# Substitutions in an antibody Fv against an Enterococcus HicA toxin

The target was a HicA family toxin from an Enterococcus type II toxin-antitoxin system.

Target sequence: MVKNDKLYDKIKRSPNNTSFIDLKKLLEYYGFIVKNRTGGSHYTVTHPKIDFPIKPLAKHSPVKRPYVKDFLNWIDEVKED

Starting Fv, numbered sequentially along each chain: VH: EVKLEESGGGLVQPGGSMKLSCAASGFKFSYYEMDWVRQSPEKGLEWVAEINTEALDYAIHYAESVKGRFTVSRDDSKSSVYLQMNSLRAEDTGIYYCSGHTFKYWGQGTLVTVSA VL: QVVLTQSPGIMSASPGEKVTITCSASSSVDKMYWFQQKPGTSPKLWIYSTSNLMSGVPARFRGSGSGTSYSLTISRMEAEDAATYYCQQEHIFPLTFGGGTKLEIK

In silico complex, binder last:
Amino acid sequence: MVKNDKLYDKIKRSPNNTSFIDLKKLLEYYGFIVKNRTGGSHYTVTHPKIDFPIKPLAKHSPVKRPYVKDFLNWIDEVKED
Amino acid sequence: EVKLEESGGGLVQPGGSMKLSCAASGFKFSYYEMDWVRQSPEKGLEWVAEINTEALDYAIHYAESVKGRFTVSRDDSKSSVYLQMNSLRAEDTGIYYCSGHTFKYWGQGTLVTVSA
Amino acid sequence: QVVLTQSPGIMSASPGEKVTITCSASSSVDKMYWFQQKPGTSPKLWIYSTSNLMSGVPARFRGSGSGTSYSLTISRMEAEDAATYYCQQEHIFPLTFGGGTKLEIK
């Protein structure tokens, strides 16, 4: 938890340079489920404890900025709760 | 309060057809993938099918044992998911659960008995 | 497909006893999920992503493991913990469950 505050800050400062691996790691530390359902390049993101709609996440680095910002907003909701 | 209520189970002969329904309330149905899971004394819990949301292009997946015989569908305007079961076999007998939100929510199940 | 083998199939434990249930996967999976089921009821998601307890799950429960070897542990058995426990993988389709472990109170 505490060590991932540094990863959160890194991604928040520089969302255009966010790797898929770093975002997946951050999401998982906040309780999100990130799974590759078919073995391809598409992942899904869910969270069993909040009203988070299932979202696709393509395995690309860097992750497109709008997706990074959207996921950070949801991470913020989990952190505040 | 979240509720999932399955219906449509009963007795059917081998080779017959049956359609199960699952009505959902108390959560944002269109947010979540929905699954069918069945249970029997001999096989325990067995995942049957999943249908995803519009965000995932309504992607559908089946267990191999039911592929080609079963069809899952959803109607977000009715907060409902369905399982059309054709060419039923004795080994399809069991309690059929509707489940959603990554298996967080479960209905109480509907019994399907396939017997001559 | 990933076959999940649970051990033991049935066990009894006295109140206060430590209980460990294992789940072995035929190939590596990222995470394991655990469900509790009592007679006449539907399964309940109990532990998700290997080690995260669902809301309302007592703190005496713990999930652990990686790769092909996972476990559910109850630090001190209580009568209300008597149930059947199932492991499940969601790593790859088809999704699969273990055969279950029936835990009885002595």

All structures and binding outcomes here were computed, not measured.

1. H:Y31R with L:F93Y (H: marks the heavy chain, L: the light, and target residues are unprefixed) was predicted to bind far more weakly than the starting Fv, the initial reference. H:Y31 had rested against D51 and P53, and L:F93 against R37. The variant could not be placed reliably on the target, so its contacts offered no explanation.

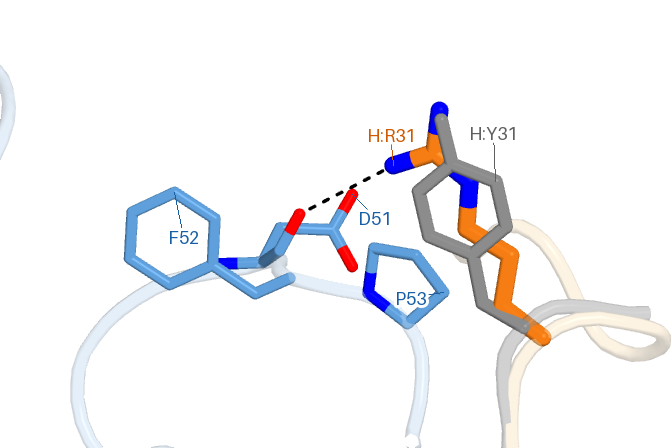
H:Y31R near D51, F52 and P53, with the old side chain gray, the new one orange and target residues blue. Here and below, any dashes link polar atoms that lie close in one sampled model; the discussion ignores those that don't recur across predictions.

2. With H:N52K and L:F93Y, the Fv was expected to grip about as tightly as the reference, which stayed. L:Y93 kept the backbone hydrogen bond with R37 and reached T38. H:K52 brought positive charge near R37, while H:E33 gained a salt bridge to it, so gains and repulsion may have cancelled.

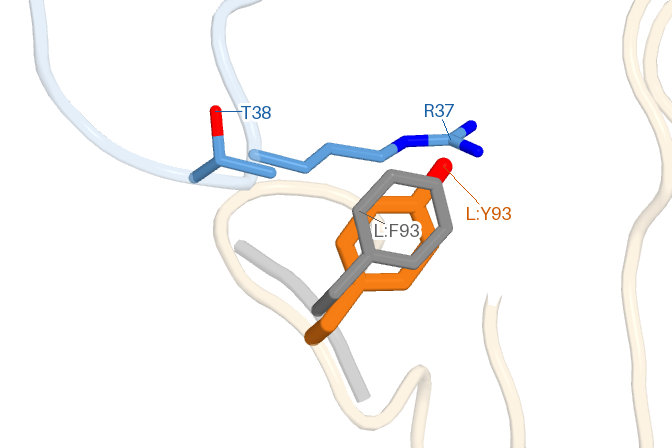
L:F93Y beside target residues R37 and T38.

3. H:Y31D with L:E90L increased predicted affinity, and this design became the reference. The shorter H:D31 left D51 but kept the P53 contact and the backbone hydrogen bond with I54. At L:90, a salt bridge with K35 gave way to a backbone hydrogen bond to R37. L:D30 now paired with K35, perhaps making the glutamate dispensable.

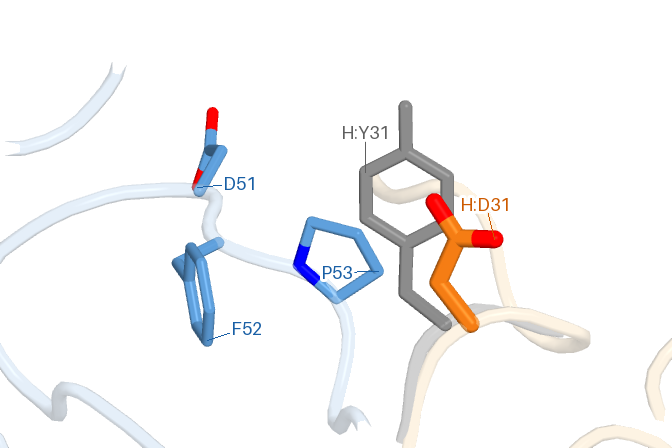
H:Y31D beside target residues D51, F52 and P53.

4. Between the reference and a design carrying H:Y32H and L:K31F, the better predicted binder was by far the reference. H:Y32 had lain against F52 and P53, whereas histidine met D51. L:F31 reached I33, but the salt bridge from L:D30 to K35 and the hydrogen bond from H:T102 to T46 disappeared. New bonds to D51 apparently did not compensate.

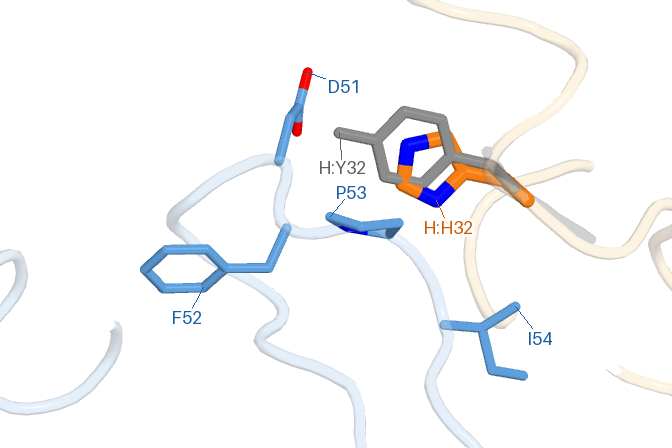
H:Y32H with target residues D51 to I54.

5. In the model, L:L53Y with L:L95R probably lowered affinity, so neither was kept. The backbone hydrogen bond from L:53 to K49 survived. L:L95 had only grazed R37, but arginine placed positive charge near K35, a plausible penalty. Salt bridges also shifted: K35 exchanged L:D30 for H:E33, and R37 lost H:E50.

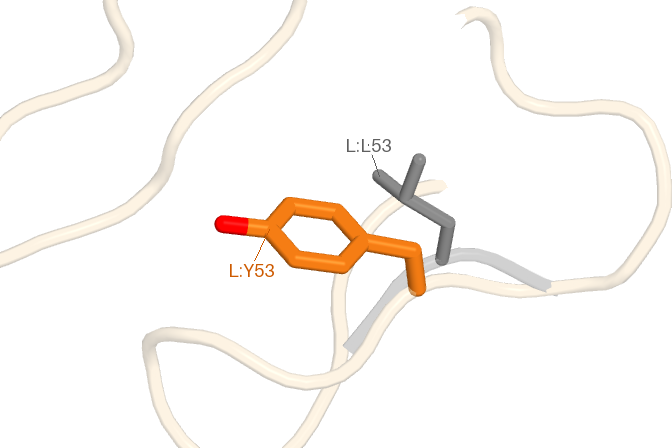
L:L53Y, with no target residue near enough to draw.

6. The next design combined H:Y32G and H:Y105L. Predicted binding diminished, and the reference stood. Glycine removed the ring that had covered F52 and P53, while H:L105 lost a marginal touch on D51. H:D31 also came near the similarly charged D51. Lost packing and acid-acid repulsion could both have contributed.

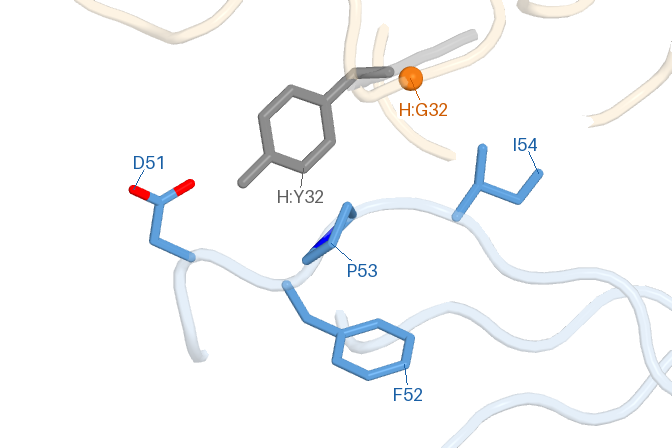
H:Y32G with target residues D51 to I54.

7. Against the reference, H:L56R with L:L53M was predicted to be far weaker and was dropped. H:L56 had nestled against T44, I54 and P56, a largely nonpolar patch likely to suit leucine better than a long, charged side chain. No dependable complex emerged to check that inference.

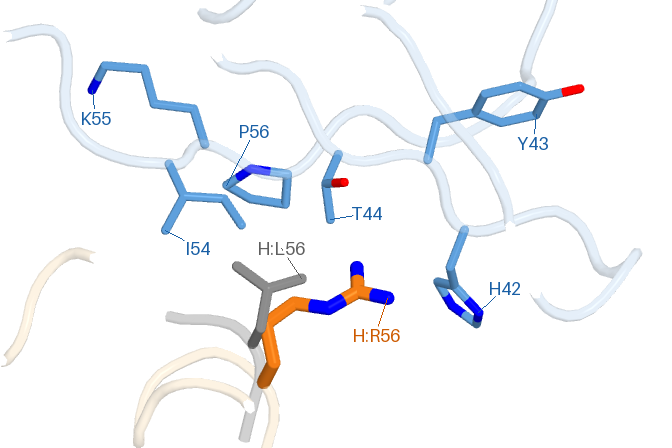
H:L56R among target residues including T44, I54 and P56.

8. Once H:D31N and L:F93V were made, the modelled grip was looser, and the reference remained. H:N31 preserved the contacts with P53 and I54, and L:V93 still touched R37. The visible losses were indirect: L:D30 no longer lay against K35, and L:L90 lost its backbone hydrogen bond to R37. Neither substitution could be singled out.

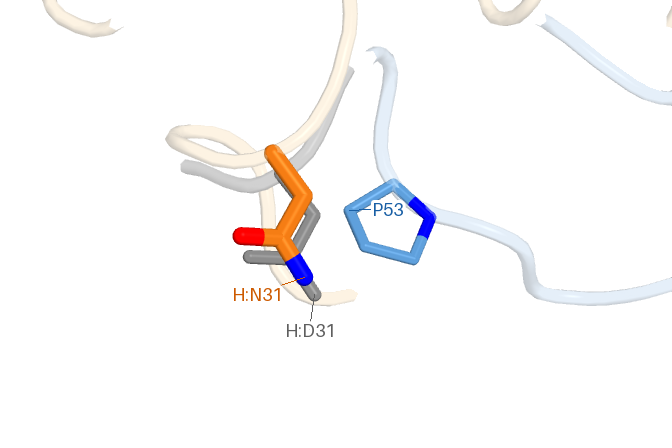
H:D31N beside target residue P53.

9. H:Y105G with L:L53Y roughly matched the reference in computed affinity and was not adopted. H:Y105 had only brushed D51, and L:53 bonded to K49 through its backbone, so neither side chain seemed important here. H:Y32 traded its P53 contact for a hydrogen bond to the F52 backbone.

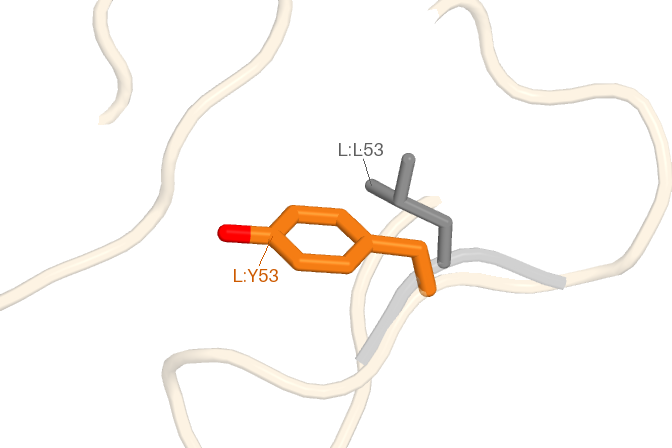
L:L53Y, with no target residue within drawing range.

10. Of the reference and the design with H:N52K and H:L56K, the predictions strongly favored the reference. The variant had no trustworthy binding geometry. Since H:N52K had been tolerated in design 2, suspicion fell again on a positive charge replacing H:L56 against T44, I54 and P56, although that substitution was never made alone.

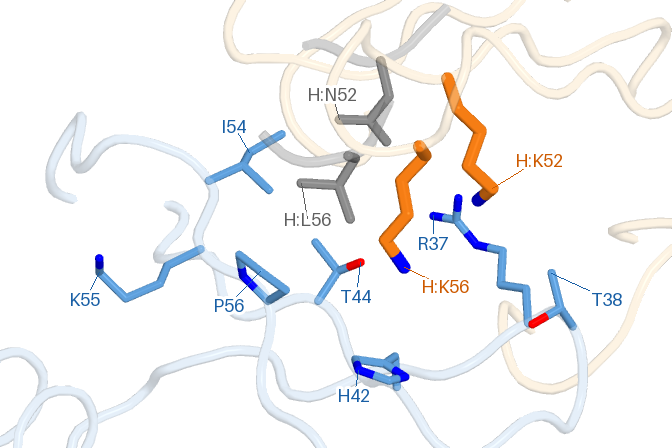
H:L56K and H:N52K near target residues including R37, T44, I54 and P56.

11. According to the model, L:Y33F with L:I92A probably left affinity unaltered, and the reference was retained. L:F33 stayed against I33 but lost tyrosine's packing and hydrogen bond with K35, suggesting that the hydroxyl was expendable. L:92 only skimmed R37 with either side chain.

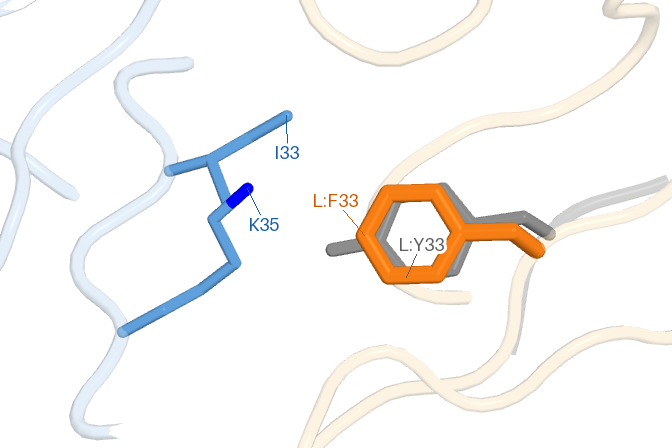
L:Y33F beside target residues I33 and K35.

12. H:N52K was then examined with L:Y33W. Computed binding was reduced, and both were discarded. Tryptophan touched I33 and K35 but lacked tyrosine's hydrogen bond, while H:K52 settled against I54 with its charge near R37. Designs 2 and 11 had tolerated that charge and that lost bond, respectively, so tryptophan's bulk or the combination may have been responsible.

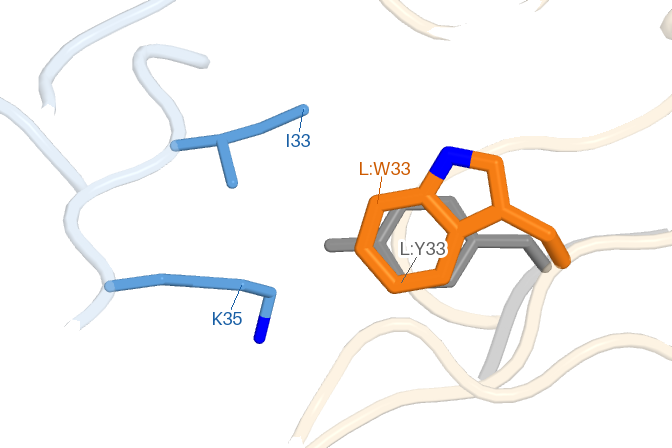
L:Y33W beside target residues I33 and K35.

13. H:Y32H with L:L95A was predicted to bind more strongly than the reference and replaced it. Histidine again exchanged F52 and P53 for D51, and L:A95 made no lasting target contact. K35 gained salt bridges with H:E33 and H:E50, the latter leaving R37, which now met H:L56. Alanine may have made room for this rearrangement. The contrast with design 4 suggested that the accompanying substitution mattered greatly.

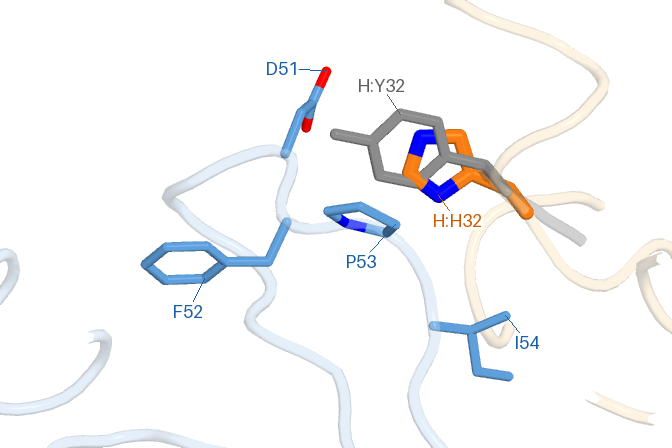
H:Y32H alongside target residues D51, F52, P53 and I54.

14. With H:D31W and L:H91L in place, the expected grip was about the same, so the reference stayed. Both positions kept their backbone hydrogen bonds, to I54 and N36 respectively. Tryptophan spread across D51, F52 and P53, and H:H32 bonded to D51. However, D51 lost its bonds with H:H101 and H:K104, possibly offsetting those gains.

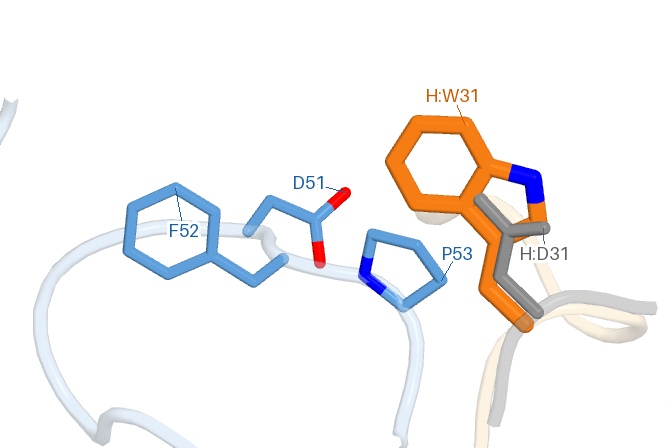
H:D31W beside target residues D51, F52 and P53.

15. L:K31F with L:L53M raised predicted affinity and gave a new reference. L:31 lay against E28 before and after, and L:53 kept its backbone hydrogen bond to K49, so the contacts did not explain the gain. Each substitution had appeared in a much poorer design (4 and 7), with a different partner and an earlier reference.

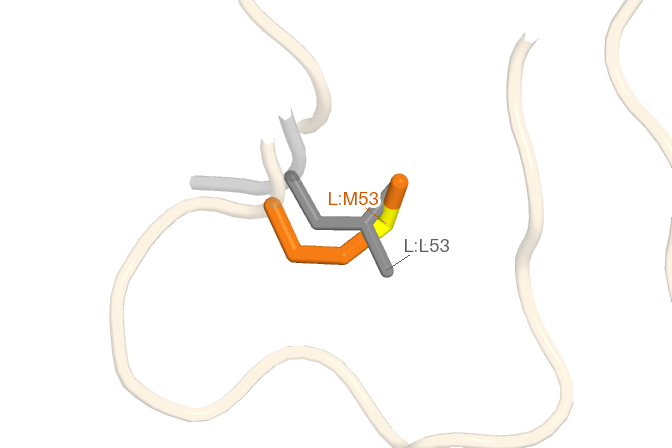
L:L53M, with no target residue close enough to show.

Design 15 was the best overall, with a confidently modelled interface and far better predicted binding than the start. It carried H:Y31D, H:Y32H, L:K31F, L:L53M, L:E90L and L:L95A.

Final sequence: VH: EVKLEESGGGLVQPGGSMKLSCAASGFKFSDHEMDWVRQSPEKGLEWVAEINTEALDYAIHYAESVKGRFTVSRDDSKSSVYLQMNSLRAEDTGIYYCSGHTFKYWGQGTLVTVSA VL: QVVLTQSPGIMSASPGEKVTITCSASSSVDFMYWFQQKPGTSPKLWIYSTSNMMSGVPARFRGSGSGTSYSLTISRMEAEDAATYYCQQLHIFPATFGGGTKLEIK

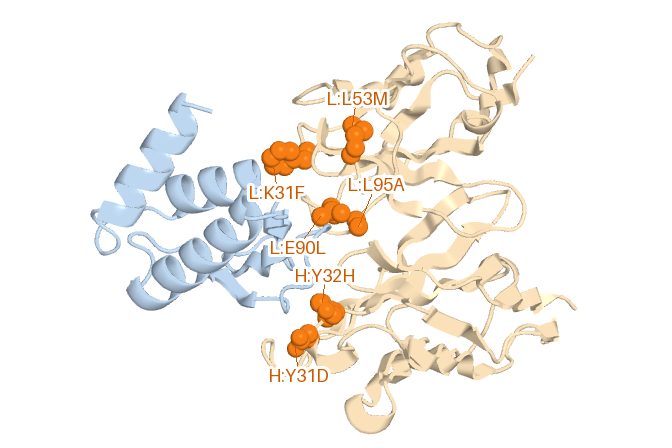
The final complex, with the target pale blue, the binder pale orange and side chains that differ from the start as orange spheres.

Because substitutions came in pairs, the preferences of single positions remained inferences. The predictions favored nonpolar leucine at H:56 against T44, I54 and P56, and acidic H:E33 and H:E50 around K35, together with leucine at L:90 and a small alanine at L:95. D51 was best served by polar and basic neighbors: H:H32, H:H101, H:K104 and H:Y105. Aromatic rings supplied packing, with L:F31 on E28, L:Y33 on I33, L:Y48 on P48 and K49, and L:F93 on R37 and T38. Backbone hydrogen bonds tied H:31 to I54 and L:53 to K49 across several side chains, with aspartate and methionine, respectively, in the best design.

The predictions chiefly disfavored designs that put positive charge at H:56, H:31 or L:95. Designs with glycine at H:32, tryptophan at L:33, or asparagine at H:31 plus valine at L:93 also lost predicted affinity.